# Designing a minibinder against ribosomal protein bS18

The starting design was a helical minibinder of 92 residues, modelled with its first three helices against small ribosomal subunit protein bS18 from Desulfovibrionaceae. All structures and binding effects described here were computed, not measured.

Target sequence: MAFRKKFTPKRKFCRFCADKNLPLDYKRPDILRDYITERGKIIARRITGTCAKHQRKLTTEIKRARQMALLFYTTVHSTDVKKKTV

Starting binder sequence: SEEAEYLDYLLEELEEVPDDDAFAFDDVLQKLFNFVEIVGEEKFAAIMGDLEELEYYIMELMEDDNPSRAEYRRARRLLRRLIRRAKRIVQQ

The binder met a positively charged surface with many acidic side chains. Its D21, D27 and E55 formed salt bridges with target R56, R45 and R46 respectively, while its E60 and E63 both paired with target K41. Toward the target's N-terminus, binder Y6, F35, I38 and V39 gathered around target F7.

## 1. E60->A and E63->D

The mutant with E60->A and E63->D was predicted to perform on par with the starting design, which was retained. In helix 3, alanine gave up the salt bridge to target K41. The shorter aspartate still paired with target R66 but no longer reached target K41 or I42. Elsewhere, binder Y9 gained a hydrogen bond to target R4. The bridges to target K41 therefore seemed dispensable, or their loss was offset.

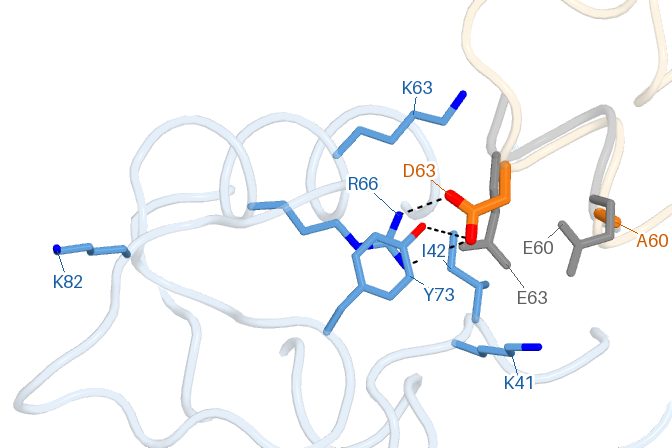
E60->A and E63->D near target K41, I42 and R66, with old side chains in gray, new ones in orange and target residues in blue. The close-ups each come from a single predicted structure, whose polar contacts are dashed; some don't hold up in repeat predictions, and the text doesn't count them.

## 2. E63->N

Against the starting design, E63->N lost heavily on predicted affinity. The neutral asparagine preserved the hydrogen bond to the backbone of target I42. However, the salt bridges to target K41 and R66 became packing and a hydrogen bond respectively, and a backbone hydrogen bond to target K63 disappeared. Losing the charge may have mattered in this particular sequence.

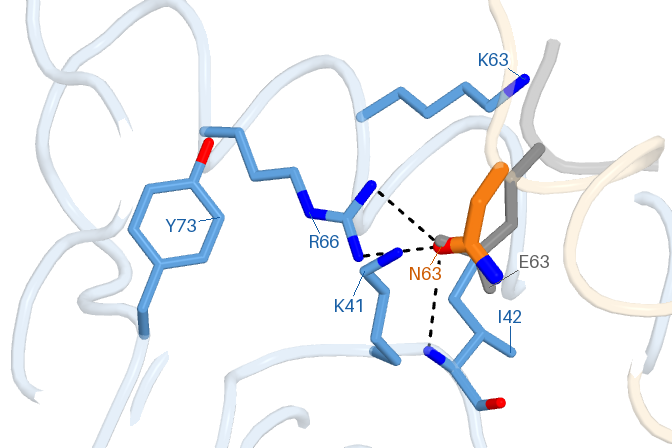
E63->N among target K41, I42, K63 and R66.

## 3. Q30->D

The replacement Q30->D loosened the binder's modelled hold. In helix 2, glutamine had lain against target R45 and R46. Aspartate formed salt bridges with target K12 and R45 but let go of R46, suggesting that extra charge pairs did not make up for the fit of the longer amide.

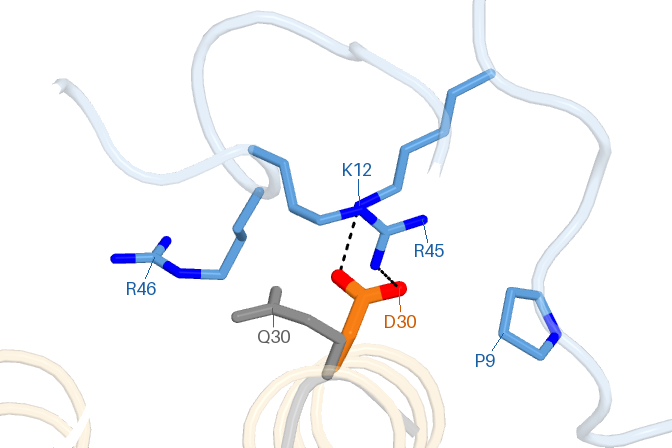
Q30->D beside target K12, R45 and R46.

## 4. E55->N and M62->W

The binder with E55->N and M62->W was a far weaker predicted hit. In helix 3, asparagine lost the salt bridge to target R46 and only grazed target A44, against which the tryptophan now rested. Binder M59 also left target I42, and binder E63 lost its bridge to target K41. The missing charge, the added bulk or both could have been responsible.

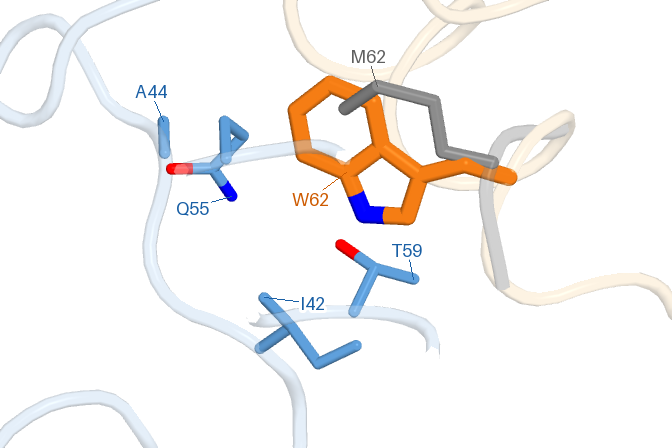
M62->W with target I42, A44, Q55 and T59.

## 5. D21->L

The D21->L mutant was predicted to perform far worse than the starting design. From the loop before helix 2, aspartate had paired with target R56. Leucine cannot make that salt bridge, which plausibly explained the drop, though the mutant could not be placed reliably enough to read its contacts.

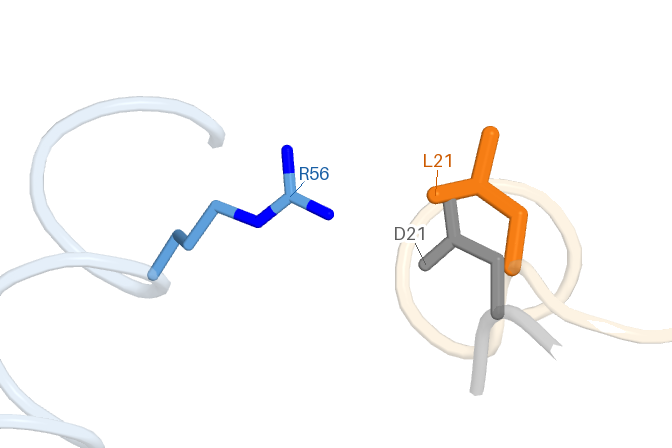
D21->L and target R56.

## 6. E63->P

E63->P lost to the starting design on computed affinity. Proline kept none of glutamate's contacts with target K41, I42, K63 and R66. Other contacts shifted, with binder E60 leaving its bridge to target K41 for the backbone of target I42, and binder N34 bonding to the backbone of target F7. These gains apparently fell short of compensating for a residue that has no polar side chain and tends to disturb helices.

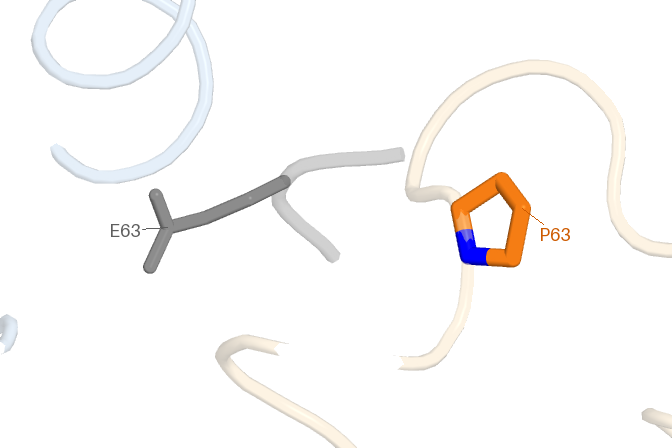
E63->P, with the old binder laid onto the new pose and no target residue near enough to draw.

## 7. D26->N and Q30->M

Together, D26->N and Q30->M made the predicted hold looser. In helix 2, position 26 only brushed target R45 before and after, and methionine lay against target R45 and R46 as glutamine had. The contacts did not explain the decline.

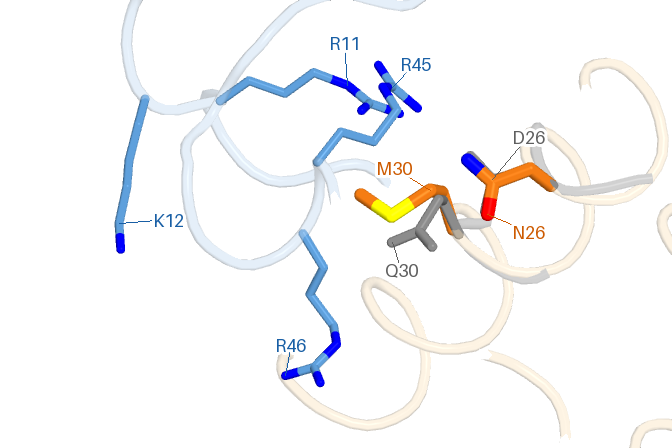
D26->N and Q30->M near target R11, K12, R45 and R46.

## 8. F23->H

The binder with F23->H was a stronger predicted hit and became the best design so far. Early in helix 2, histidine sat against target Q55, R56 and T59, just as phenylalanine had. A more polar ring may have suited this polar patch, although no new contact confirmed that. Binder E63 lost its salt bridge to target K41, again suggesting that this pair was not essential.

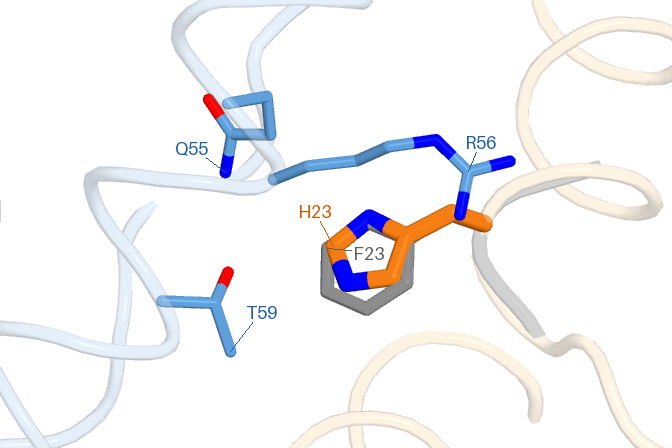
F23->H against target Q55, R56 and T59.

## 9. F33->Y

The F33->Y mutant was predicted to perform about as well as the best design so far, now carrying H23, and was not kept. Either ring reached from helix 2 to rest on target R46, and the added hydroxyl found no steady partner.

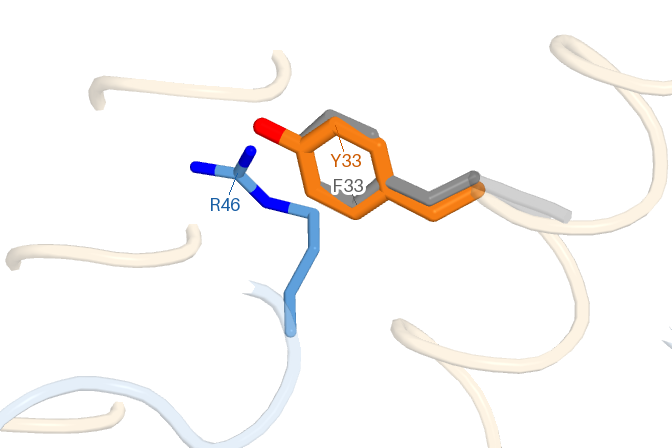
F33->Y beside target R46.

## 10. D27->W

Against the best design so far, D27->W lost by a wide margin on predicted affinity. Aspartate had linked helix 2 to target R45 through a salt bridge. With tryptophan, no dependable binding arrangement emerged, perhaps because a large neutral ring was a poor substitute for a small acid.

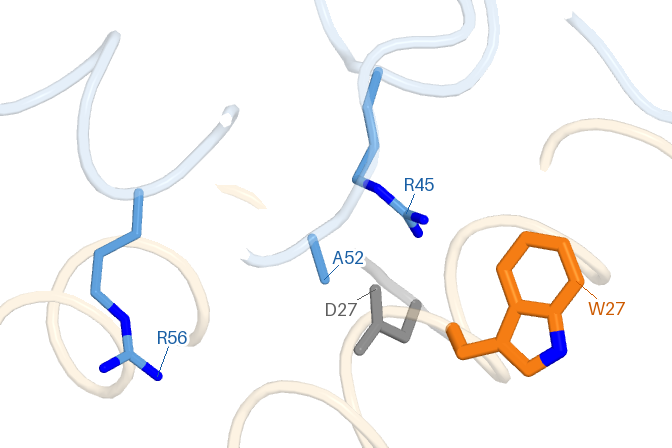
D27->W with target R45, A52 and R56.

## 11. E55->Y

The replacement E55->Y left the computed hold much looser. Glutamate had touched target A44 and paired with target R46, whereas the mutant's position on the target was uncertain. As in mutant 4, removing this acid accompanied a large drop, pointing to the salt bridge as a likely anchor.

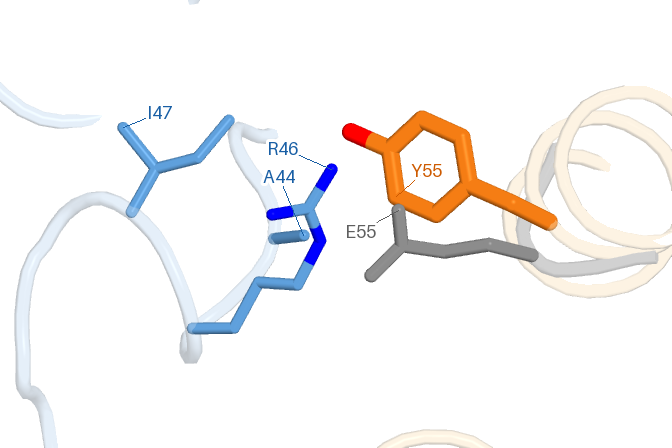
E55->Y with target A44, R46 and I47.

## 12. H23->T and N34->A

With H23->T and N34->A, the binder was a much weaker predicted hit and had no trustworthy placement. Both helix 2 side chains became smaller, removing the ring that had covered target Q55, R56 and T59 and the amide next to target P9. Lost packing was a plausible cause, but the two effects could not be separated.

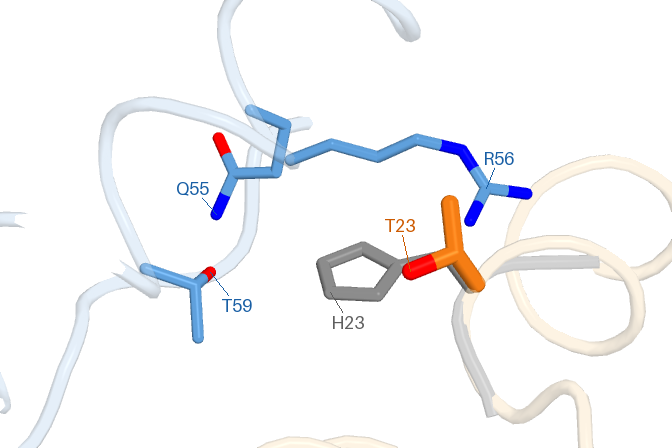
H23->T near target Q55, R56 and T59, with the mutant laid onto the earlier design's pose.

## 13. D26->E and E63->N

The mutant with D26->E and E63->N was predicted to outperform the best design so far, and both replacements were carried forward with H23. Binder D26 had by now formed a salt bridge with target R45. The longer glutamate instead lay along that residue and hydrogen-bonded to its backbone.

Binder N63 kept the backbone bond to target I42, added packing with target K41 and Y73, and traded the salt bridge to target R66 for hydrogen bonds, while its backbone bond to target K63 was lost. Elsewhere, binder H23 gained a hydrogen bond to target T59, and binder Q30 gained one to the backbone of target R46.

E63->N alone had fared far worse in mutant 2. Either E26 outweighed its cost, or asparagine behaved differently alongside H23 and E26.

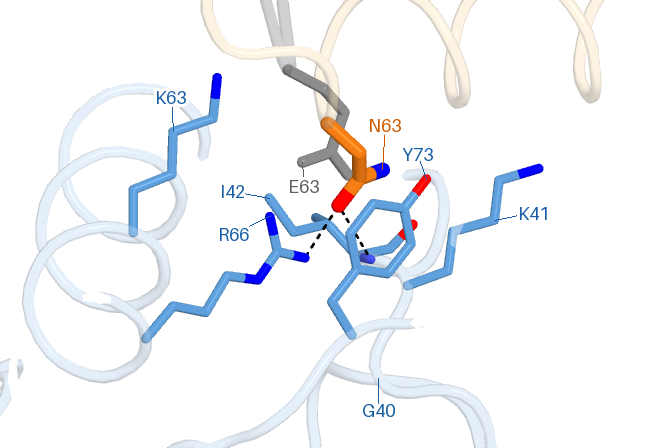
E63->N surrounded by target K41, I42, R66 and Y73.

## 14. N34->D

N34->D tied with the best design so far on predicted affinity and was not adopted. The similarly shaped side chains both leaned on target P9, and the new charge made no salt bridge.

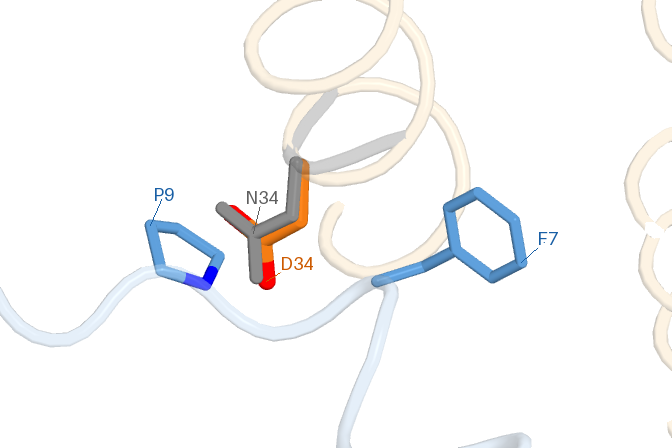
N34->D next to target F7 and P9.

## 15. I38->Y and N63->D

Combining I38->Y and N63->D loosened the modelled hold. In helix 2, tyrosine stayed on target F7 but left target T8, and binder E3 and V39 lost touch with target F7. Aspartate restored a salt bridge to target R66 but gave up the backbone bond to it and the contact with target Y73. Either site could have accounted for the decline.

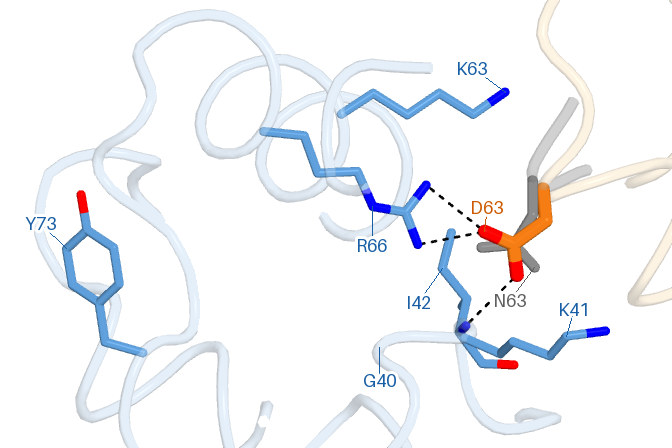
N63->D among target K41, I42, R66 and Y73.

## 16. N63->Q

The binder with N63->Q was a weaker predicted hit than the best design so far. Glutamine retained hydrogen bonds to target I42 and R66, but the packing against target Y73 and the backbone bond to R66 were gone. Because both side chains end in an amide, the extra length was the likely problem.

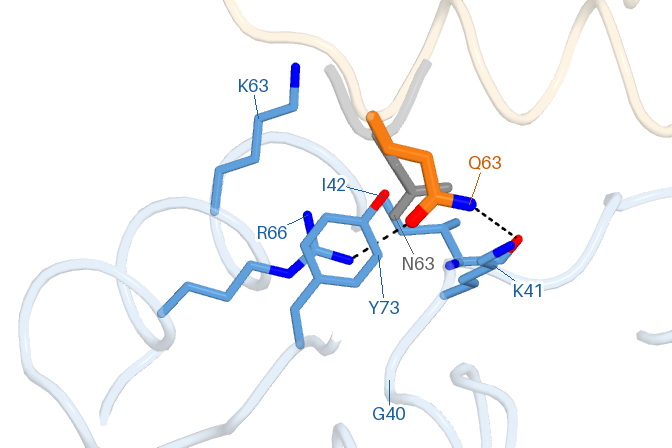
N63->Q near target K41, I42, R66 and Y73.

## 17. Y6->D and D27->M

The mutant with Y6->D and D27->M was predicted to perform worse than the best design so far. In helix 1, tyrosine had spanned target F3, R4 and F7, whereas aspartate only paired with target K6. Binder E2 lost its own bridge to that lysine, and binder E3 and I38 came off target F7. Methionine, meanwhile, dropped the salt bridge to target R45 and scarcely reached target A52. Both sets of losses may have contributed.

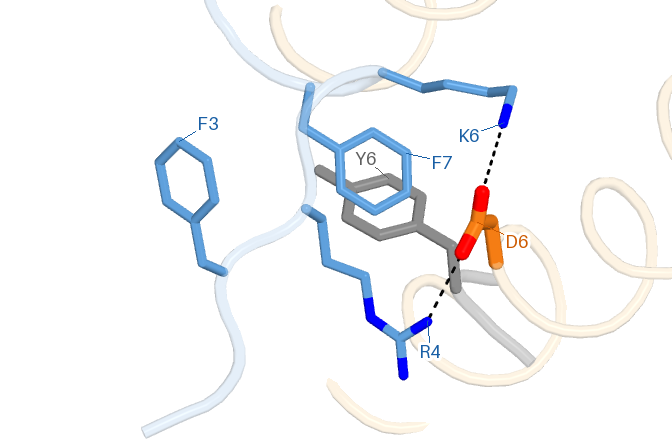
Y6->D with target F3, R4, K6 and F7.

## 18. E60->D

On computed affinity, E60->D drew level with the best design so far and was not kept. Aspartate preserved the salt bridge to target K41 without glutamate's packing, and binder Y6 slipped off target R4. Together with mutant 1, this suggested a tolerant position.

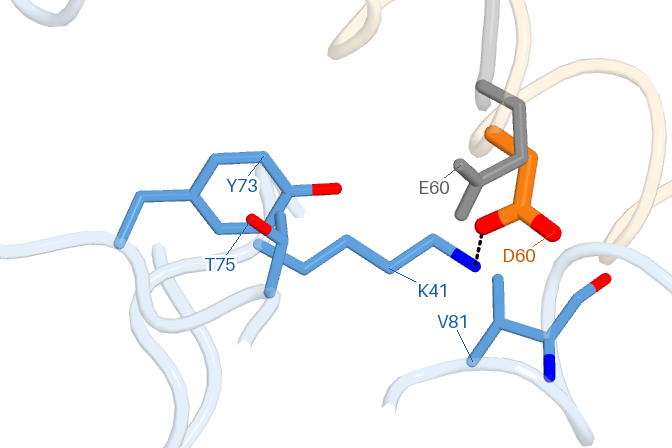
E60->D near target K41, Y73 and T75.

## 19. I38->V

The replacement I38->V left the predicted hold about the same, so isoleucine stayed. Valine remained on target F7 and touched target P9 instead of T8, while binder Y6 and Y9 lost contact with target R4. A smaller branched hydrophobic residue appeared sufficient here.

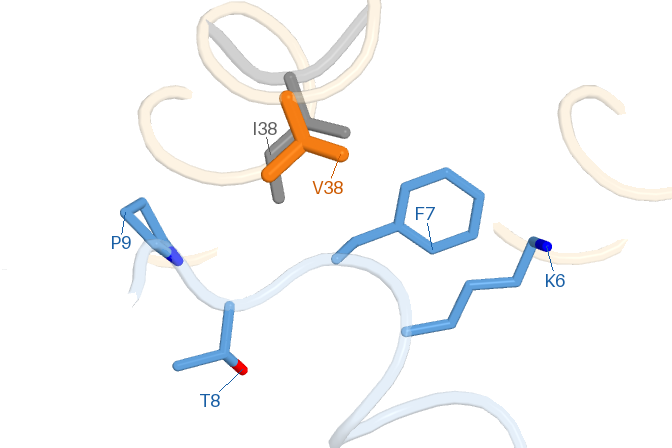
I38->V beside target F7, T8 and P9.

## The final design and what the target wants

The best design overall was mutant 13, carrying F23->H, D26->E and E63->N. It was predicted to bind far better than the starting design, and its interface was modelled with confidence.

Final binder sequence: SEEAEYLDYLLEELEEVPDDDAHAFEDVLQKLFNFVEIVGEEKFAAIMGDLEELEYYIMELMNDDNPSRAEYRRARRLLRRLIRRAKRIVQQ

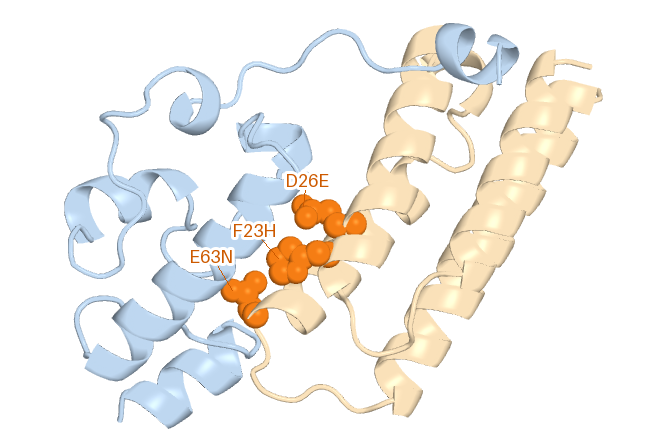
The final complex, with the target in pale blue, the binder in pale orange and the side chains changed by F23->H, D26->E and E63->N as orange spheres.

The predictions favored acids at binder positions 21, 27 and 55, facing target R56, R45 and R46. They preferred histidine at binder position 23, against target Q55, R56 and T59, and glutamine at position 30, beside target R46. Binder E26 and N63, both bonded to the target's backbone, were favored as a pair in the presence of H23, and in that setting asparagine did better than the longer glutamine. Around target F7, the best design kept the aromatic and branched hydrophobic side chains of binder Y6, F35, I38 and V39.

Conservative replacements at binder positions 33, 34, 38 and 60 made little predicted difference. The predictions argued against neutral residues in place of the three anchoring acids, against proline at binder position 63, and against assuming that a new salt bridge would repay lost packing, even on so basic a target.